# Fitting a nanobody to a DUF2288 protein

The target is a DUF2288 domain-containing protein from the bacterial order Cellvibrionales. Its binding site spans helices, strands and loops, combining hydrophobic side chains with acidic residues and exposed backbone. The binder is a 126-residue nanobody (VHH).

Target sequence: MTDQQVSRQHNEGRQNEEQELIARLNGETAKIDWHDLQTHYAAGNVVGITPAADLIKVAIEFNRDNAAQIQQWLADGSLFEISDQQAQQWFNDNQQLWALVIPPFVLVQQVAQ

Starting nanobody: EVQLLESGGGEVQPGGSLRLSCAASGFMFNLYSMSWYRQAPGKQREWVSTITRGGSTDYAESVKGRFTISRDNAKNTLYLQMSSLRAEDTAVYYCAAALLGSDLVLLQYEDGLDYWGQGTLVTVKP

Predicted starting complex, target first:
């Protein structure tokens, strides 16, 4: 096996693993009522993601422990803390959210209207 | 504005107990690993304990079995329960935060810490 053939097989394996992770995270993502997340919110483990950001891309970088990327998203507001006021509004509105568990966090993103 | 505000320091007799608190604001506390450091008069600041964002803990050998680190993400607060205190524990205690999830060894070094508190004094009387 040539060095080029080994390198190409290695790159294809990495792309397949990333695609499998993306597919798994998509399959683990659920549309859920905010009402069902109250225990997680009360524990301080819910992280908000703006509708413009890619939930799966965010989950991947949490899984990779990519502090630099997470810090950029915190700075630009793509990730946010859900205030008590926002939580009450979502409760009152029976808000649906996309939710994905990356322990110990639950990542949530408002469903686009 | 980021703030880490330590409290709970004071004077105590040898063998006594204190509980330190560190109230955090201005950043998303639940995404950060949290550490306690201490600095005795005339000495370099030394690592005491870390709790990761996932809840794993580690301690300096000098405090193992006597100190317990914990966190409450709902209250954005870090704690250090100190018991069996000795004169050698006299120091200013600092809390510190880093946006890292898992490497307890790297978190023992000050270079990886993003935010620091102002400190609270613990005095164990001779």
């Amino acid at each position: 096996m040539t060095d080029q053939q080994v390198s190409r097989q290695h790159n294809e394996g990495r792309q397949n693993e990333e695609q499998e992770l993306i597919a798994r995270l998509n399959g683990e993502t659920a549309k859920i009522d905010w009402h069902d997340l109250q225990t997680h919110y009360a524990a301080g483990n819910v992280v908000g993601i703006t509708p413009a950001a890619d939930l799966i891309k965010v989950a991947i970088e949490f899984n990779r422990d990519n502090a630099a990327q997470i810090q950029q998203w915190l700075a630009d507001g793509s990730l946010f803390e859900i205030s008590d006021q926002q939580a009450q509004q979502w409760f009152n509105d029976n808000q649906q959210l996309w939710a994905l568990v990356i322990p110990p966090f639950v990542l949530v993103q408002q469903v686009a209207q | 504005e980021v703030q880490l505000l330590e409290s709970g320091g004071g004077e105590v007799q040898p063998g006594g107990s204190l509980r330190l608190s560190c109230a955090a604001s201005g950043f998303m506390f639940n995404l950060y690993s949290m550490s306690w450091y201490r600095q005795a008069p005339g000495k370099q600041r030394e690592w005491v304990s870390t709790i990761t964002r996932g809840g794993s803990t580690d301690y300096a050998e000098s405090v193992k079995g006597r100190f317990t680190i914990s966190r409450d993400n709902a209250k954005n607060t870090l704690y250090l329960q100190m018991s069996s205190l000795r004169a050698e524990d006299t120091a200013v205690y600092y809390c510190a935060a880093a946006l890292l999830g898992s490497d307890l060894v790297l978190l023992q070094y000050e270079d990886g810490l993003d935010y620091w508190g102002q400190g609270t004094l613990v005095t164990v009387k001779p």

Every structure and binding outcome here is predicted by computation, not measured. Residues are numbered sequentially along each chain, without an antibody numbering scheme. Each candidate makes script-chosen replacements in the running best, which is initially the starting nanobody.

## CDR3 and the target's helical surface

Q: Binder L99 rests against target A67, I70, Q71 and L74, while binder S102 hydrogen-bonds to target D65 through both backbone and side chain. Is L99V/S102R expected to enhance or reduce affinity?

A: It is expected to reduce it, and no reliable binding pose emerges. Valine may fall short of the helix, and arginine may be too long to reproduce serine's hydrogen bond, but the two effects cannot be separated here.

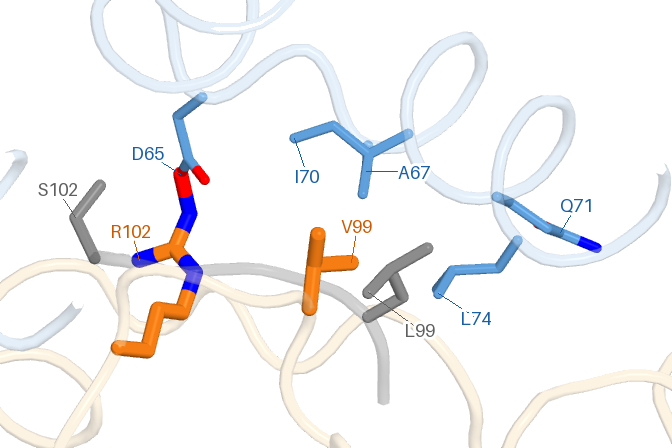
L99V/S102R beside target D65, A67, I70, Q71 and L74, with old side chains gray, new ones orange and target residues blue. These views use one predicted model apiece and draw its polar contacts as dashes; the text follows the consensus of the predictions, so the two can differ.

Q: Binder G54, in CDR2, only grazes target P104, while binder L99 lies along the helix. Is binding preserved in G54L/L99H?

A: No, predicted binding is reduced, and the placement is uncertain. Histidine's polar ring is plausibly a poor substitute for leucine on this largely hydrophobic patch, though added bulk at position 54 could also matter.

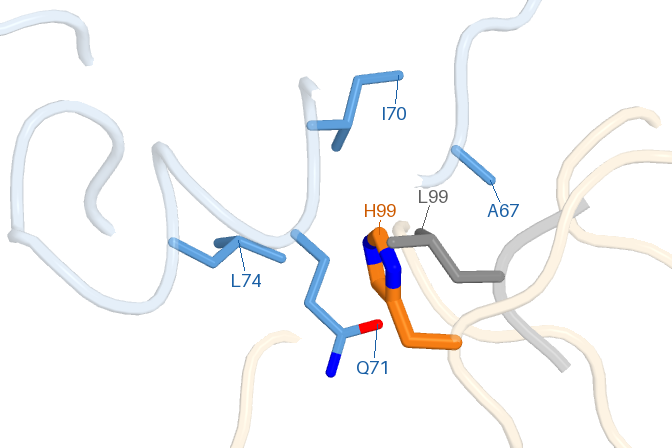
The L99H replacement with target A67, I70, Q71 and L74.

## CDR1 and the target's strands and loops

Q: Binder M28 nestles among target V47, L74, F80 and E81. Does M28I lose or gain affinity relative to the running best?

A: It is predicted to lose affinity, with no well-defined complex. Isoleucine is still hydrophobic, so the likely problem is shape: it branches near the backbone and lacks methionine's flexible reach.

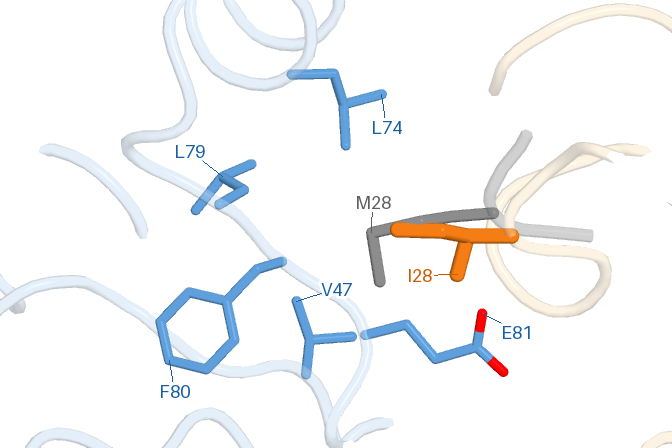
M28I among target V47, L74, L79, F80 and E81.

Q: Binder N30 hydrogen-bonds to the backbone of target G44 and touches target F105, while binder S102 bonds to target D65. Should N30Y/S102N enhance or reduce affinity?

A: The prediction is a reduction, without a dependable pose. Both replacements alter hydrogen-bonding side chains, so either could upset the local geometry.

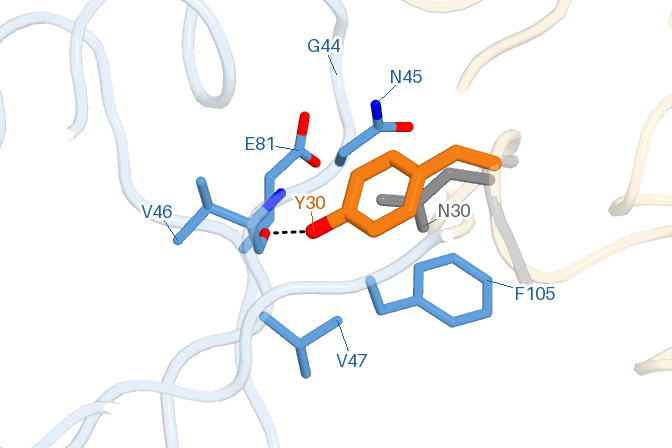
N30Y, from N30Y/S102N, with target G44, N45, V46, V47, E81 and F105.

Q: Is binding preserved with N30Y alone, which changes the residue touching target G44 and F105 but keeps binder S102?

A: No, computed binding is reduced, so tyrosine is enough to do harm. Its contacts are unresolved, but a rigid ring may be unable to offer a hydrogen bond where asparagine does. The starting nanobody remains the running best.

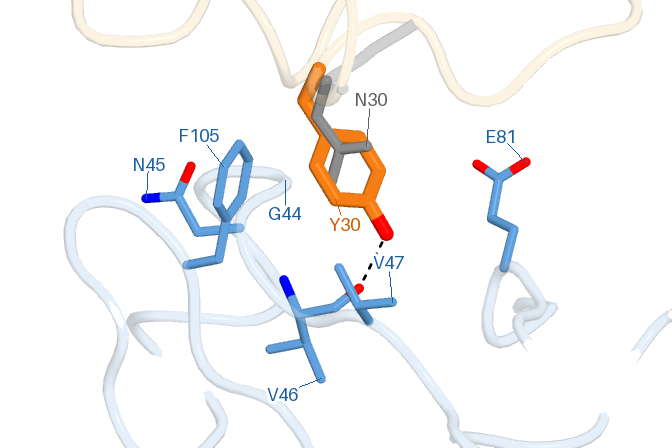
N30Y alone, near target G44, N45, V46, V47, E81 and F105.

## CDR3 around target D65

Q: Binder G101 makes a backbone hydrogen bond to target D65, and binder Y109 has no persistent target contact. Does G101D/Y109N lose or gain affinity?

A: It gains predicted affinity and becomes the running best. D101 keeps the backbone bond, although it puts a negative charge near target D65, and N109 makes no lasting contact either. These contacts do not explain the gain. Aspartate might restrict a flexible loop, but the benefit could equally come from position 109.

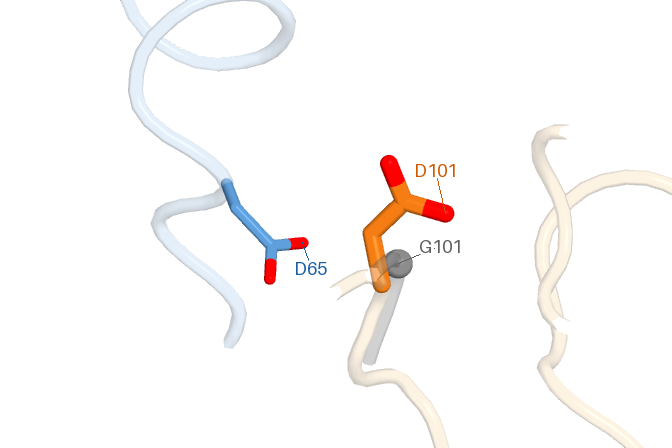
G101D next to target D65.

Q: Binder D101 now bonds to target D65 through its backbone despite their like charges. Is D101T expected to raise or lower affinity?

A: It is expected to lower it. T101 only brushes target D65, and the backbone bond disappears. Binder R53 gains a hydrogen bond to the backbone of target F62, and binder L100 gains packing against F62, apparently without compensating. Keeping the loop's backbone in position seems to matter more than removing the repulsion.

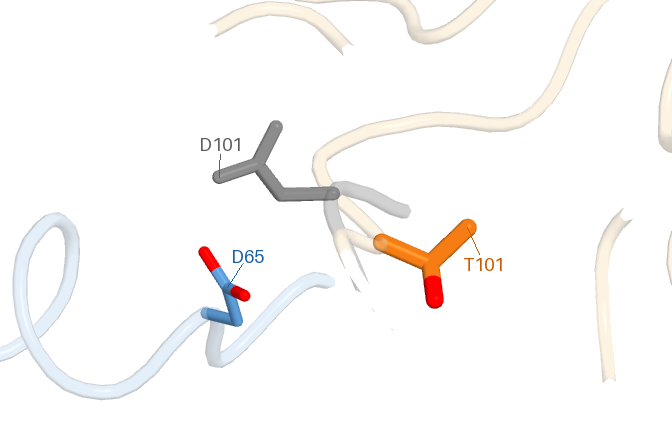
D101T next to target D65.

## The hydrophobic patch and its surroundings

Q: Binder L31 sits against target F62, L74 and F105, and binder Y32 lightly touches target Q71. Is binding preserved in L31W/Y32M?

A: No, predicted binding falls sharply, and the nanobody cannot be placed with confidence. Tryptophan may overcrowd the patch, although the loss of Y32 could contribute.

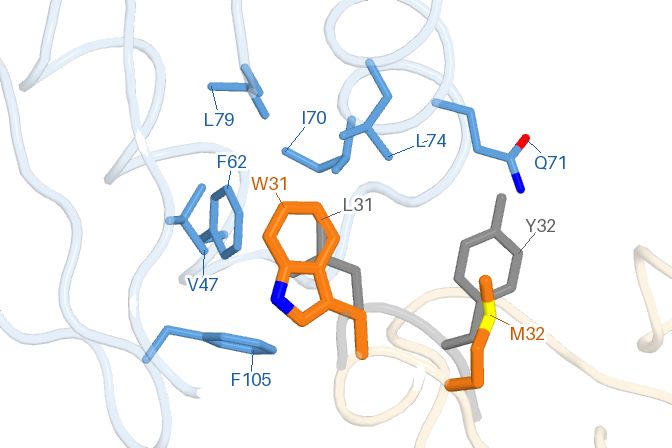
L31W/Y32M with target residues including F62, Q71, L74 and F105.

Q: Binder Y115, in CDR3, makes no consistent contact with the target. Does Y115N lose or gain affinity?

A: It is predicted to lose a great deal, leaving no trustworthy pose. Direct contacts offer no explanation. The aromatic ring may help support CDR3 from within the nanobody.

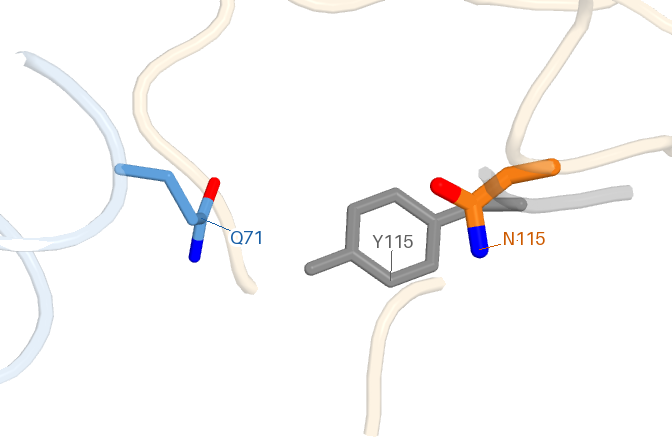
Y115N shown with target Q71.

Q: Binder L99 covers target A67, I70, Q71 and L74. Is L99V on its own expected to enhance or reduce affinity?

A: It is expected to reduce it greatly, and the binding geometry is unsettled. This candidate isolates a replacement previously paired with S102R, though in a newer background. Valine is just one carbon smaller, which suggests that this surface needs leucine's reach and shape as well as its hydrophobicity.

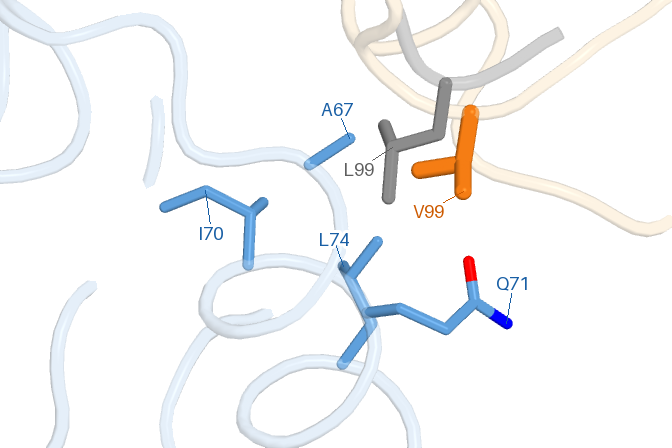
L99V facing target A67, I70, Q71 and L74.

Q: Binder Y32 and G54 make only glancing contact with target Q71 and P104, respectively. Does Y32L/G54K preserve binding?

A: No, modelled binding is weaker, with no clear pose to inspect. Leucine removes a ring and a hydroxyl, while lysine adds bulk and charge where glycine allows backbone freedom. Either could be responsible.

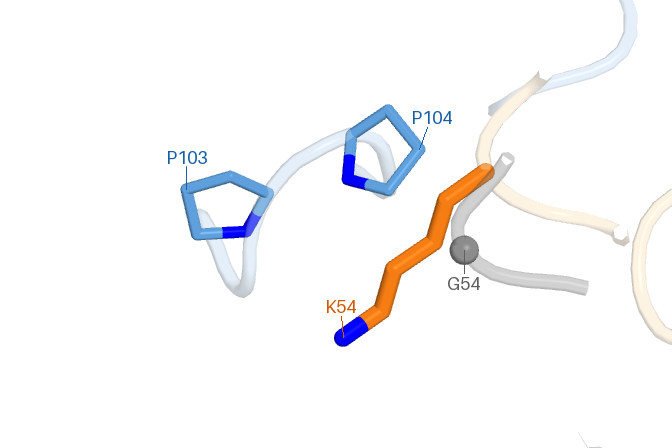
The G54K replacement near target P103 and P104.

Q: Binder L31 contacts target F62, L74 and F105. Does L31Y lose or gain affinity relative to the running best?

A: It loses heavily in the prediction, and no convincing arrangement emerges. With binder Y32 unchanged, the loss belongs to position 31. Together with the tryptophan candidate, it suggests that there is little room for a large ring, even among aromatic target residues.

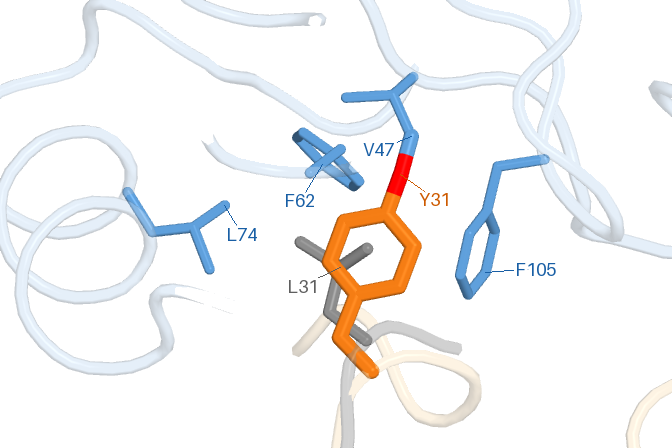
L31Y among target V47, F62, L74 and F105.

## The CDR3 hydrogen bonds

Q: Binder D101 and S102 both hydrogen-bond to target D65. Is D101Y/S102H expected to strengthen or weaken binding?

A: It is expected to weaken it, and the new contacts cannot be assigned reliably. Two rings may crowd a stretch whose backbone must approach D65, and serine's hydroxyl is also gone. The running best still carries only G101D/Y109N.

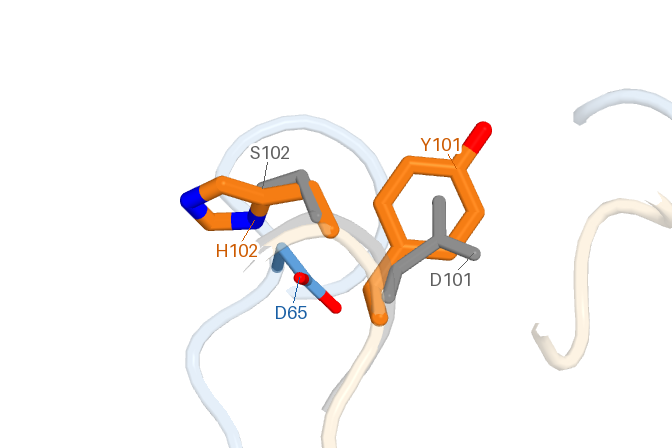
D101Y/S102H beside target D65.

## CDR1 and neighboring CDR2

Q: Binder L31 lies against target F62, L74 and F105. Is binding preserved in L31V?

A: Predicted binding is preserved and improved, so L31V joins the running best. V31 touches the same target residues, and binder Y32 gains a hydrogen bond to target Q71. A smaller hydrophobic side chain may let CDR1 settle more comfortably, consistent with the poor showing of larger ones.

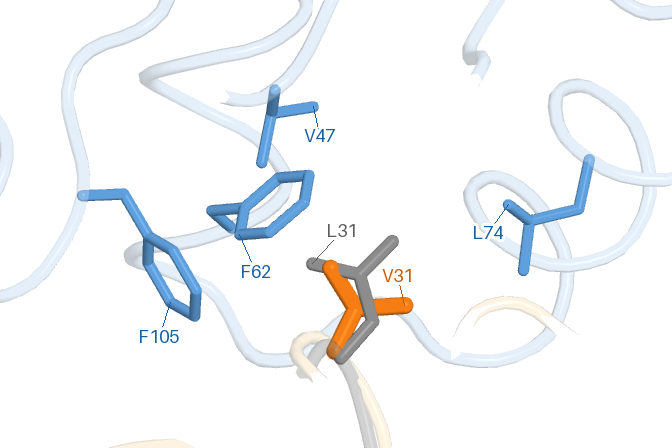
L31V among target V47, F62, L74 and F105.

Q: Binder N30 bonds to the backbone of target G44 and leans on target F105. Does N30K lose or gain affinity?

A: It makes a large predicted gain and is carried forward. K30 hydrogen-bonds to the backbones of target G44 and V46, lies against G44 and V47, and forms a salt bridge with target E81. Elsewhere, binder M28, R53 and L100 gain packing against target L79, F62 and A67, respectively, while binder S102 loses packing against target D65.

Lysine's slender, flexible chain probably delivers its positive charge to backbone oxygens and an acidic side chain together. Asparagine is shorter and neutral, and tyrosine supplies length without that flexibility or charge.

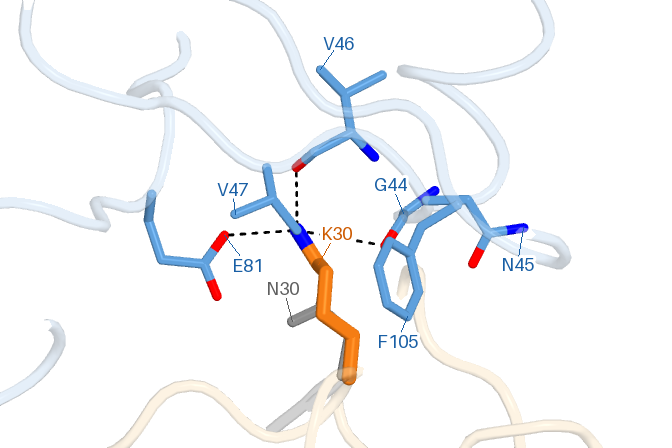
N30K with target G44, N45, V46, V47, E81 and F105.

Q: Binder M28 now touches target V47, L74, L79, F80 and E81. Binder R53, in CDR2, rests on target F62 and F105 and forms a salt bridge with target D65. Is M28V/R53S expected to enhance or reduce affinity?

A: It is expected to reduce it severely, with no credible pose. Shortening both side chains probably sacrifices packing, and serine cannot form the salt bridge. Each replacement's share of the loss is unknown.

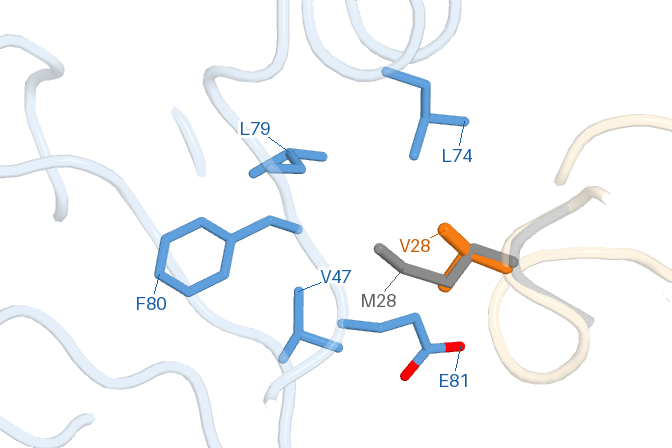
M28V, with the variant laid onto the earlier design's pose, near target V47, L74, L79, F80 and E81.

Q: Does M28N, which changes the residue against target V47, L74, L79, F80 and E81 while keeping binder R53, lose or gain affinity?

A: Computed affinity drops steeply, so the running best stands. The nanobody adopts a different pose, in which N28 touches and hydrogen-bonds to target D36. A short polar amide probably cannot fill methionine's mostly hydrophobic seat, suggesting that M28 helps set the binding orientation.

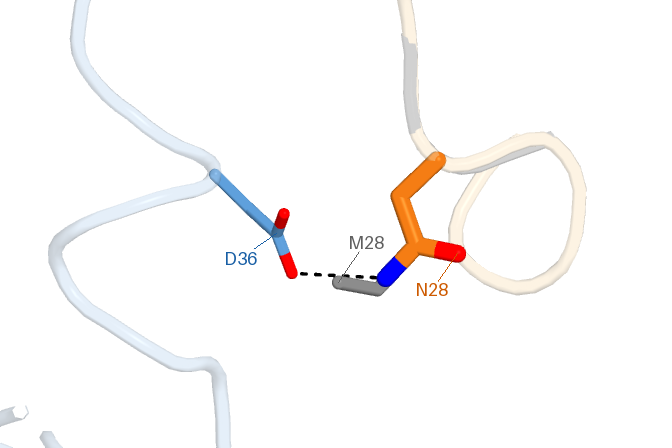
M28N near target D36, with the old binder laid onto the new pose.

## The whole interface

The best design overall carries N30K/L31V/G101D/Y109N. It is predicted to bind far better than the starting nanobody, and its interface is modelled with confidence.

Final nanobody: EVQLLESGGGEVQPGGSLRLSCAASGFMFKVYSMSWYRQAPGKQREWVSTITRGGSTDYAESVKGRFTISRDNAKNTLYLQMSSLRAEDTAVYYCAAALLDSDLVLLQNEDGLDYWGQGTLVTVKP

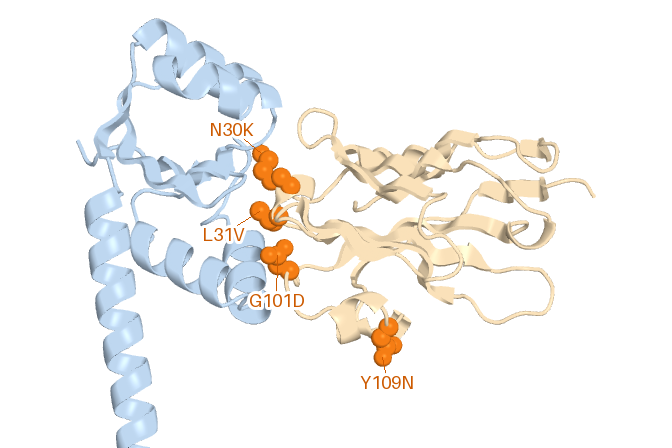
The final complex, with the target pale blue, the binder pale orange and side chains that differ from the start as orange spheres.

In CDR1, the predictions favor a long, flexible hydrophobic residue at binder position 28, where methionine beats every alternative tried. They favor lysine at 30, reaching the target's backbone and E81, and a compact valine at 31, whose packing in the final model is against target F62. Binder Y32 adds a hydrogen bond to target Q71.

In CDR3, the favored design keeps L99 along the target helix and L100 against target A67. It holds target D65 through the backbones of binder D101 and S102, the small serine side chain and a salt bridge from CDR2's R53. The framework contributes too, with binder N73 bonding to target N45 and binder A74 to the backbone of target A43, although neither is varied.

The predictions disfavor large rings at binder positions 30 and 31, shorter side chains at 28 and 99, threonine at 101 and asparagine in place of Y115. Added bulk at 54 or 102 and the loss of Y32 or R53 also look risky, but that evidence comes only from paired replacements. Overall, they favor hydrophobic side chains sized closely to each patch, with positive charges and hydrogen-bond donors placed to reach the target's acids and backbone.